# Nanobody mutations at the surface of an acyl-CoA thioesterase

The target was an acyl-CoA thioesterase from Alphaproteobacteria.

Target sequence: MKHTGVMTFTVGWGDCSPSGAVFYPNYFRWFDAAMWNFFDQADWPLRAMEAEHGNVGLPLIETHVNFKRPCRLHDLLRLETSITAFARKTLDMSHTLFNGDKIAIEASDIRFWGVKHPDGSGRLKAALIPEKVVTYFSV

Starting nanobody, numbered sequentially along the chain: DVQLQESGGGLVQAGGSLRLSCAASGSVDDFLLMGWWRQAPGKEREFVARINDGGGTKLADSVKGRFTISIDSAENTLALQMNRLKPEDTAVYYCFAVDEEGYWGQGTQVTVSS

Co-folded model of the target and the binder:
């Protein structure tokens, strides 16, 4: 896989517990934002995939996270995100969060290719990932 | 409603092998993920292994090189081959499967004696 998304940001007060450490659920908010940013930076935003392929989301079904180092108020973070594998209806993404030159967190996600469920409930149904999408991100 | 049923658990000597199976009421080929978790007495459930709908696998570090996860489409089962078993592998082993929703089996006991 050739594409890498990058987000750079500084930890603010709103990201932290009273101790000044990042409140851990915020890491997952950042991973979700990084997934959206990945597709934007690869020049095929998810919004365009809806129009062309009917994709309405990439729901998370599994995540594994290694917390290696804490992040604290005012730290400058760099979050790198990439697609690491495709299956038929799912894809794997990796996230590496750098705090300065050191890795703070490594995460891996499995997400499914969601389309609008035909039952009208507003739920998503897993569908096959279009071949064009797989080819685009595999070179 | 999907139902999962584990089998193949039992008592085994350390160093031995067991093969767990998980039968599904629907086709095993229709799930996004299938896998195994385990729960030892007094501990939280922990991840053991999973396989995705393209054949890709992930195993916990504690079982890498000893356990193998596979799908048998002809038998419509998920399998876990457990080799070189240790007393630390003693637990209830749960099958799980995911489509747009998650499903769990009732569990099968594996006991590894010294």
């Amino acid at each position: 896989m050739k594409h890498t998304g990058v987000m750079t940001f500084t930890v603010g007060w709103g990201d932290c517990s009273p101790s000044g450490a990042v409140f851990y659920p915020n890491y997952f908010r950042w991973f979700d934002a990084a997934m959206w940013n990945f597709f934007d930076q690869a020049d095929w935003p998810l919004r365009a995939m809806e129009a062309e392929h009917g994709n309405v989301g990439l729901p998370l079904i599994e995540t594994h996270v290694n917390f290696k180092r804490p992040c604290r108020l005012h730290d400058l973070l760099r979050l790198e995100t990439s697609i690491t594998a495709f299956a038929r209806k799912t894809l794997d993404m990796s996230h590496t969060l750098f705090n300065g030159d050191k890795i703070a967190i490594e995460a891996s996600d499995i997400r499914f290719w969601g389309v609008k469920h035909p039952d009208g409930s507003g739920r998503l149904k897993a569908a096959l990932i279009p071949e064009k999408v797989v080819t685009y991100f595999s070179v | 409603d999907v139902q999962l049923q584990e089998s193949g658990g039992g008592l085994v000597q350390a160093g031995g092998s067991l093969r767990l199976s998980c039968a599904a009421s629907g086709s095993v080929d229709d799930f996004l993920l299938m896998g195994w978790w385990r729960q030892a007495p007094g501990k939280e459930r922990e991840f053991v292994a999973r396989i995705n709908d393209g054949g890709g696998t992930k195993l916990a570090d504690s079982v890498k090189g000893r356990f193998t996860i596979s799908i048998d489409s002809a038998e419509n089962t998920l399998a876990l081959q457990m080799n070189r078993l240790k007393p630390e592998d003693t637990a209830v082993y749960y099958c799980f499967a995911v489509d747009e929703e998650g499903y769990w089996g009732q569990g099968t006991q594996v006991t590894v004696s010294s």

All structures and outcomes here are computed predictions, and no affinity was measured.

## p.Arg50Lys and p.Gly54Tyr

In the binder's CDR2, Arg50 formed a salt bridge with target Glu62 and lay against Ile110, while Gly54 only grazed target Ala87. The predicted consequence for complex formation was a loss, so the starting design remained the running best. The variant could not be placed reliably on the target, leaving no contacts to explain the result or separate the mutations.

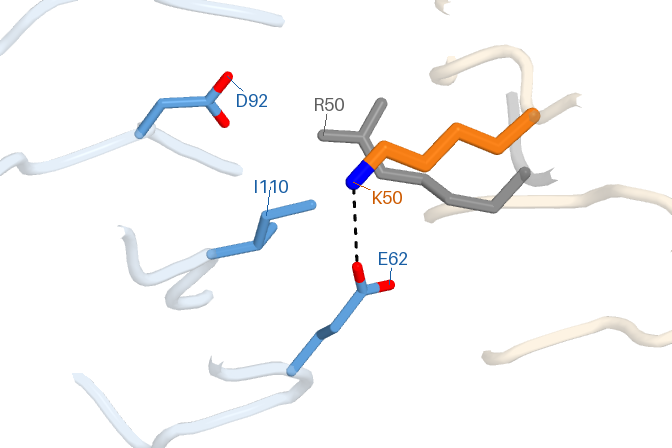
Binder p.Arg50Lys beside target Glu62, Asp92 and Ile110, with the old side chain gray, the new one orange and target residues blue. Throughout, dashed lines are the polar contacts of just the one model drawn; the text follows the consensus of the predictions, so the two can differ.

## p.Asn52Gln

Asn52, also in CDR2, rested against Ala87 in a target loop. In the modelled complex, glutamine was an affinity-enhancing change, and this variant became the running best.

Gln52 kept Ala87, reached target Ile110 and hydrogen-bonded to the strand residues Thr90 and Asp92. Binder Asp53 also gained a hydrogen bond to Thr90, though it lost its backbone bond to Arg88, and binder Leu33 left Ile110. The extra methylene probably brought the amide within reach of the strand's polar groups.

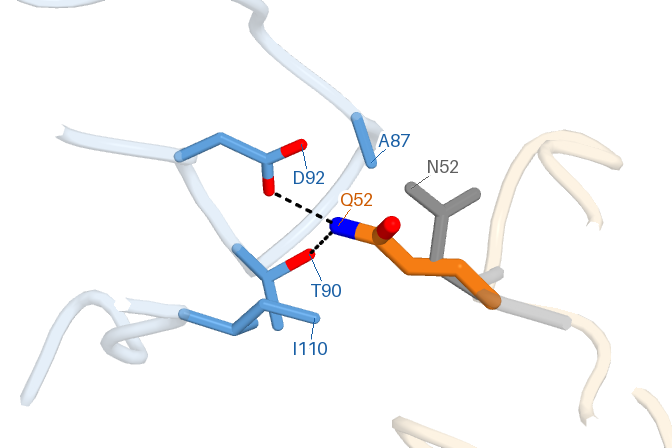
Binder p.Asn52Gln with target Ala87, Thr90, Asp92 and Ile110.

## p.Leu32Trp and p.Lys58Tyr

Binder Leu32, in CDR1, nestled among target Ile61, Lys89, Thr90, Phe112 and Ala126, and Lys58, in CDR2, leaned on target His64. With both replaced, predicted affinity declined steeply. No dependable binding arrangement emerged. Tryptophan may have been too bulky for leucine's site, but Tyr58 could also have contributed.

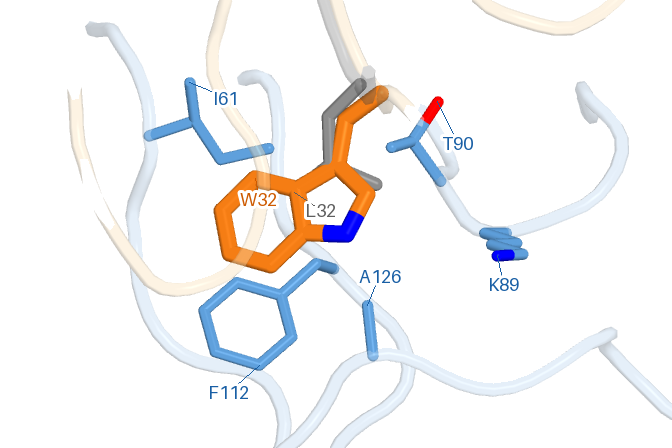
Binder p.Leu32Trp among target Ile61, Lys89, Thr90, Phe112 and Ala126.

## p.Leu32Pro and p.Lys58Trp

This variant again replaced the binder's leucine in that largely nonpolar patch and its lysine beside target His64. The prediction suggested much poorer binding, and the nanobody's placement was again uncertain. Proline has less reach than leucine and restricts the backbone, so it might have disturbed CDR1, although its effect could not be separated from that of Trp58.

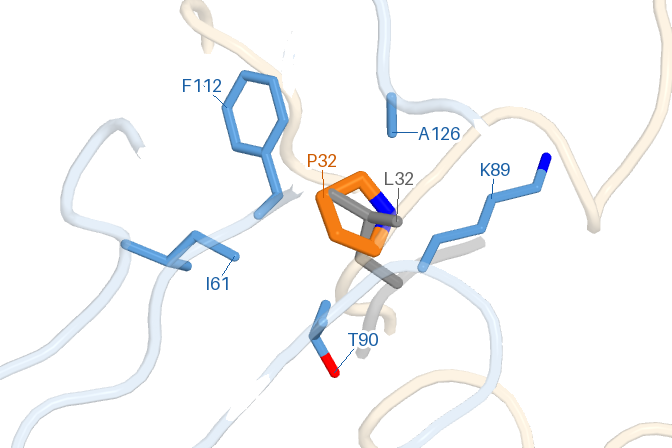
Binder p.Leu32Pro among target Ile61, Lys89, Thr90, Phe112 and Ala126.

## p.Asp53Gln and p.Glu100Pro

Binder Asp53 lay against target Arg88 and hydrogen-bonded to Thr90 and the Lys89 backbone. In CDR3, Glu100 touched target Phe112 and Lys125 and bonded to the Ala126 backbone. The computed effect on complex formation was a gain, and both mutations entered the running best.

Gln53 contacted Lys89 and bonded to the Arg88 and Lys89 backbones, while Pro100 retained only Phe112. Binder Asp30 gained a salt bridge to Arg88, but neither Gln52 nor Gln53 bonded to Thr90. Proline may have steadied CDR3, though this variant alone could not assign the credit.

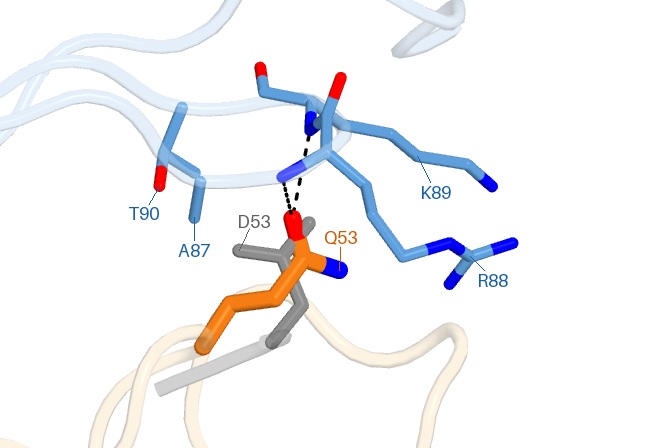
Binder p.Asp53Gln with target Ala87, Arg88, Lys89 and Thr90.

## p.Gln53Asp

This mutation returned binder Gln53, which bonded to the target backbone at Arg88 and Lys89, to aspartate. It was predicted to enhance affinity and was carried forward, along with Gln52 and Pro100.

Asp53 fitted against Arg88 and Thr90, hydrogen-bonding to the Thr90 side chain and the Lys89 and Thr90 backbones. Binder Gln52 recovered its own bond to Thr90. A short carboxylate seemed well matched to these closely spaced donors. Since undoing Gln53 helped, the preceding gain most likely came from Pro100.

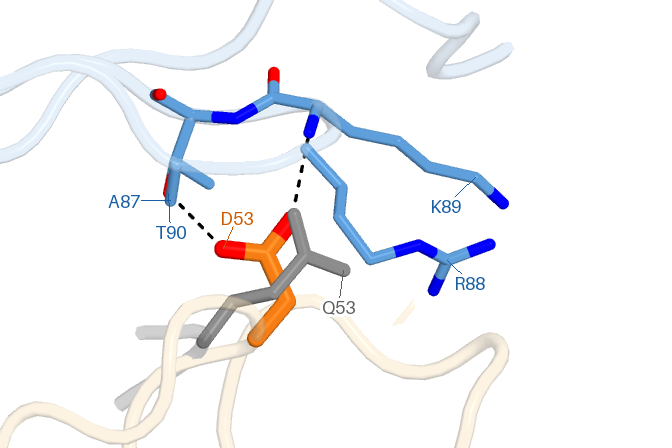
Binder p.Gln53Asp with target Ala87, Arg88, Lys89 and Thr90.

## p.Leu32Arg

Binder Leu32, still seated among target Ile61, Lys89, Thr90, Phe112 and Ala126, was now changed alone. Expected affinity fell sharply, and no trustworthy complex was obtained. Arginine would put a long, positively charged side chain into a mostly hydrophobic site beside Lys89, plausibly a mismatch in both shape and chemistry.

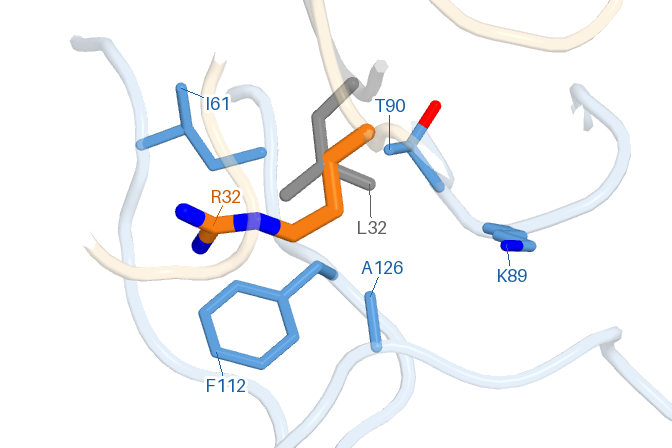
Binder p.Leu32Arg among target Ile61, Lys89, Thr90, Phe112 and Ala126.

## p.Asp53Ser

Binder Asp53 touched target Arg88 and held hydrogen bonds to Lys89 and Thr90. Modelling serine there suggested far poorer binding. Ser53 made only a backbone-to-backbone hydrogen bond with Arg88. Its small hydroxyl apparently could not replace a carboxylate that accepted bonds from several directions.

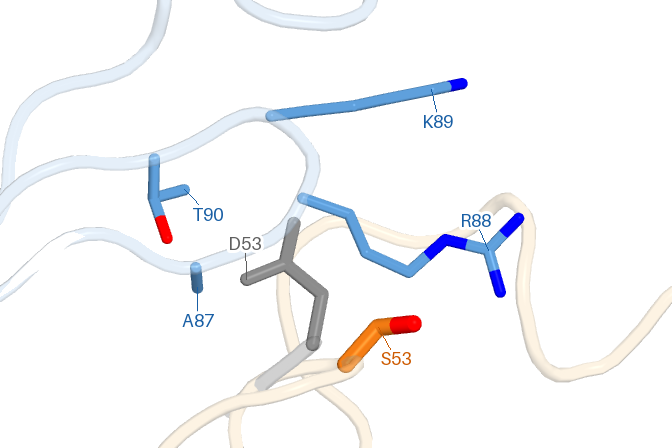
Binder p.Asp53Ser with target Ala87, Arg88, Lys89 and Thr90.

## p.Lys58Ile and p.Glu101Asp

In the running best, binder Lys58 only brushed target Glu62 and His64, whereas Glu101, in CDR3, formed a salt bridge with target Arg123. For complex formation, the pair amounted to a predicted loss.

Ile58 stayed just as peripheral, Asp101 scarcely reached Arg123, and binder Asp53 lost its bond to the Thr90 backbone. Shortening the acid and breaking its salt bridge was a plausible cause, though neither mutation was tested alone.

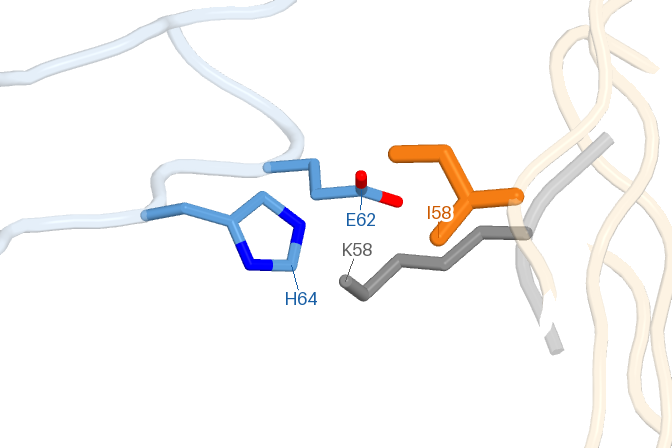
Binder p.Lys58Ile near target Glu62 and His64.

## p.Gln52Asn

Binder Gln52 hydrogen-bonded to target Thr90 and Asp92 and lay against Ile110. Restoring the original asparagine was a strongly affinity-reducing change in the prediction.

Asn52 made only glancing contact with Ala87 and Asp92, and neighbouring Asp53 lost both its packing against Thr90 and its bond to that residue's backbone. Because both side chains end in an amide, reach was the likely difference.

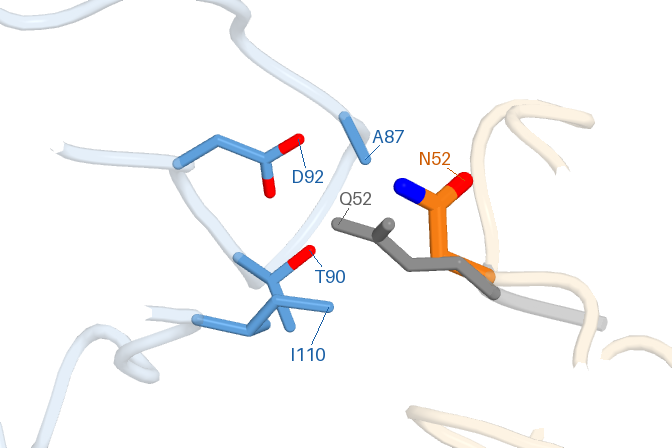
Binder p.Gln52Asn with target Ala87, Thr90, Asp92 and Ile110.

## p.Leu33Tyr and p.Asp99Lys

Binder Leu33, in CDR1, sat against target Ile61, and Asp99, in CDR3, was only just in contact with target Ala126. Computed affinity dropped a long way.

Tyr33 kept Ile61 and added a hydrogen bond to Glu62, while Lys99 found no stable partner. Binder Asp29 and Asp53 formed salt bridges with Arg88, and Asp53 also made a backbone bond to it, but gave up its hydrogen bonds to Lys89 and Thr90. Either mutation could have shifted the fit, and the new contacts apparently did not compensate.

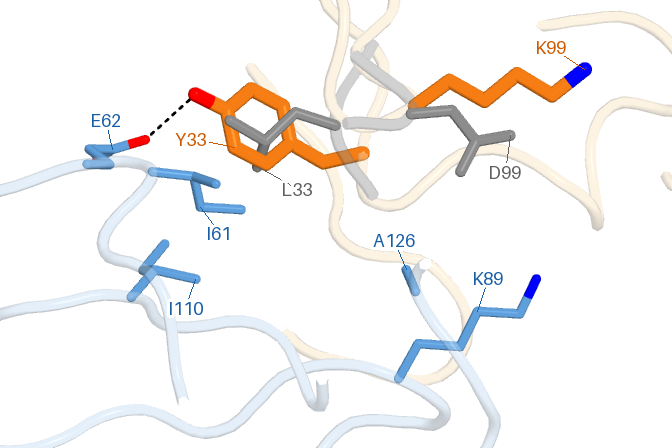
Binder p.Leu33Tyr and p.Asp99Lys with target Ile61, Glu62, Lys89, Ile110 and Ala126.

## p.Asp30Asn and p.Leu32Ala

In the binder's CDR1, Asp30 made a backbone hydrogen bond to target Lys89, and Leu32 occupied the patch around Ile61 and Phe112. The calculation pointed to much weaker binding and yielded no convincing arrangement of the complex. Alanine probably left the patch underfilled, although removing a negative charge near target Arg88 and Lys89 may also have mattered.

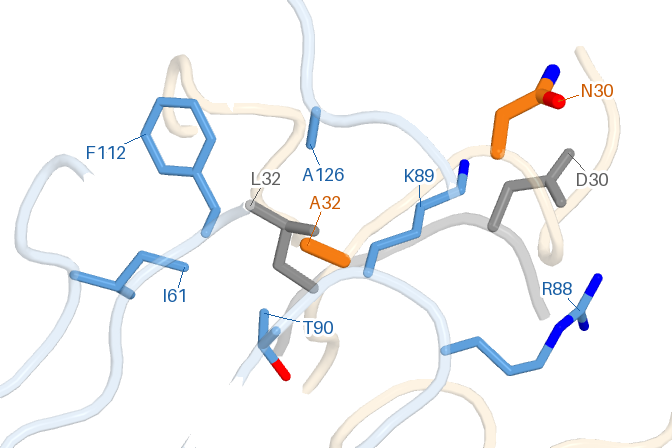
Binder p.Leu32Ala and p.Asp30Asn with target Ile61, Arg88, Lys89, Thr90, Phe112 and Ala126.

## p.Asp53Glu

This mutation lengthened binder Asp53, the acid bonded to target Lys89 and Thr90, while preserving its charge. The modelled consequence for complex formation was a loss.

Glu53 kept those hydrogen bonds, lay along Ala87, Arg88 and Lys89, and added a salt bridge to Arg88. However, binder Gln52 lost its bond to Thr90, as it had alongside Gln53. A longer side chain at 53 may therefore have compromised its neighbour's fit.

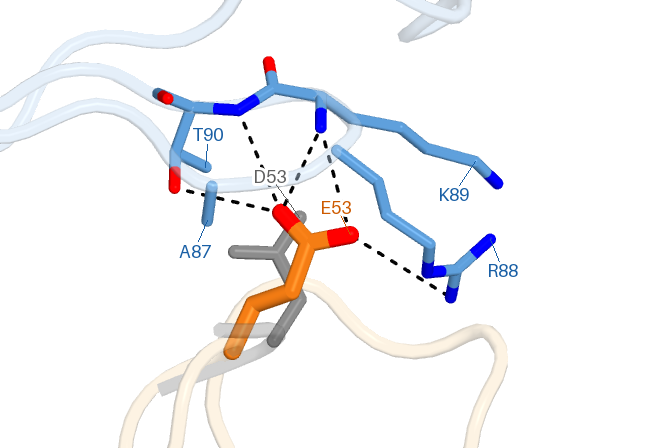
Binder p.Asp53Glu with target Ala87, Arg88, Lys89 and Thr90.

## p.Gln52Tyr and p.Glu101Trp

Binder Gln52 bonded to target Thr90 and Asp92 and touched Ile110, while Glu101 paired with target Arg123. Together, the aromatic replacements were predicted to reduce affinity greatly.

Tyr52 kept Ile110 but exchanged its hydrogen bonds for a bond and packing with Glu62. Trp101 rested on Arg123 without a salt bridge, and binder Asp53 gained one with Arg88. Both mutations removed polar pairings, so either or both could have been responsible.

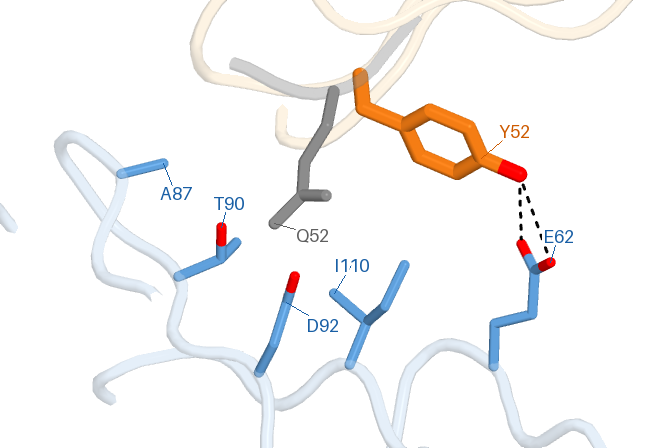
Binder p.Gln52Tyr with target Glu62, Ala87, Thr90, Asp92 and Ile110.

## p.Arg50Lys

Binder Arg50, salt-bridged to target Glu62, was here changed alone. Predicted affinity declined substantially.

Lys50 preserved the salt bridge, and binder Val98 gained contact with Ile61. However, binder Leu33 lost Ile61, and Asp53 lost its packing on Thr90 and its bond to the Thr90 backbone. Charge alone seemed insufficient, and arginine's longer, flat-ended side chain may have held the surrounding interface in register.

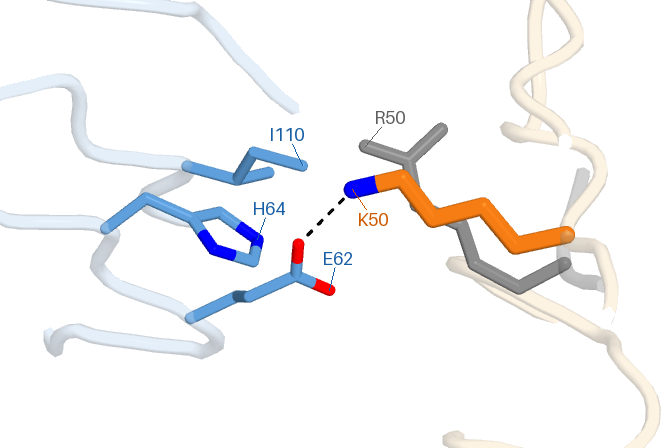
Binder p.Arg50Lys with target Glu62, His64 and Ile110.

## The overall best design and what the target favored

The best design came from the p.Gln53Asp variant and differed from the start only by p.Asn52Gln and p.Glu100Pro. It was predicted to bind far better than the starting nanobody, with moderate confidence in the modelled interface.

Final sequence: DVQLQESGGGLVQAGGSLRLSCAASGSVDDFLLMGWWRQAPGKEREFVARIQDGGGTKLADSVKGRFTISIDSAENTLALQMNRLKPEDTAVYYCFAVDPEGYWGQGTQVTVSS

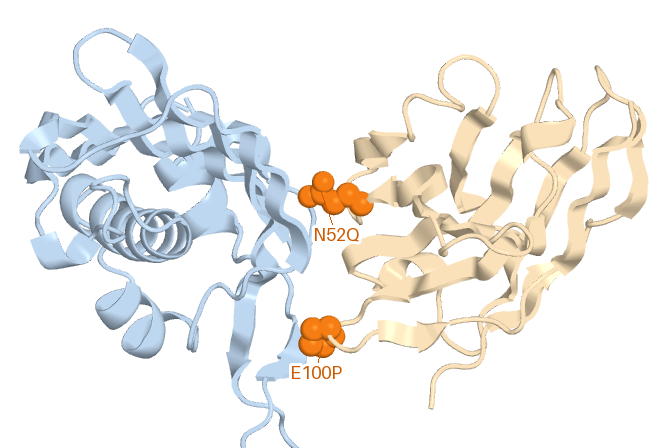
The whole final complex, with the target pale blue, the binder pale orange and side chains that differ from the start shown as orange spheres.

The predictions favored a medium-sized aliphatic side chain, leucine, at binder position 32, filling the target patch around Ile61, Phe112 and Ala126. Every replacement fared badly, though only arginine was tested alone. In CDR2, they favored arginine at 50 for target Glu62, glutamine at 52 to reach Thr90 and Asp92, and aspartate at 53 for the Lys89 and Thr90 backbones and the Thr90 hydroxyl.

With less direct evidence, they favored binder Pro100 against target Phe112, Glu101 opposite Arg123 and Leu33 against Ile61. They argued against a charge at 32, a shorter amide at 52, a longer or smaller side chain at 53, and lysine at 50. Extra salt bridges to target Arg88 did not rescue variants that disturbed the hydrogen bonds around Thr90.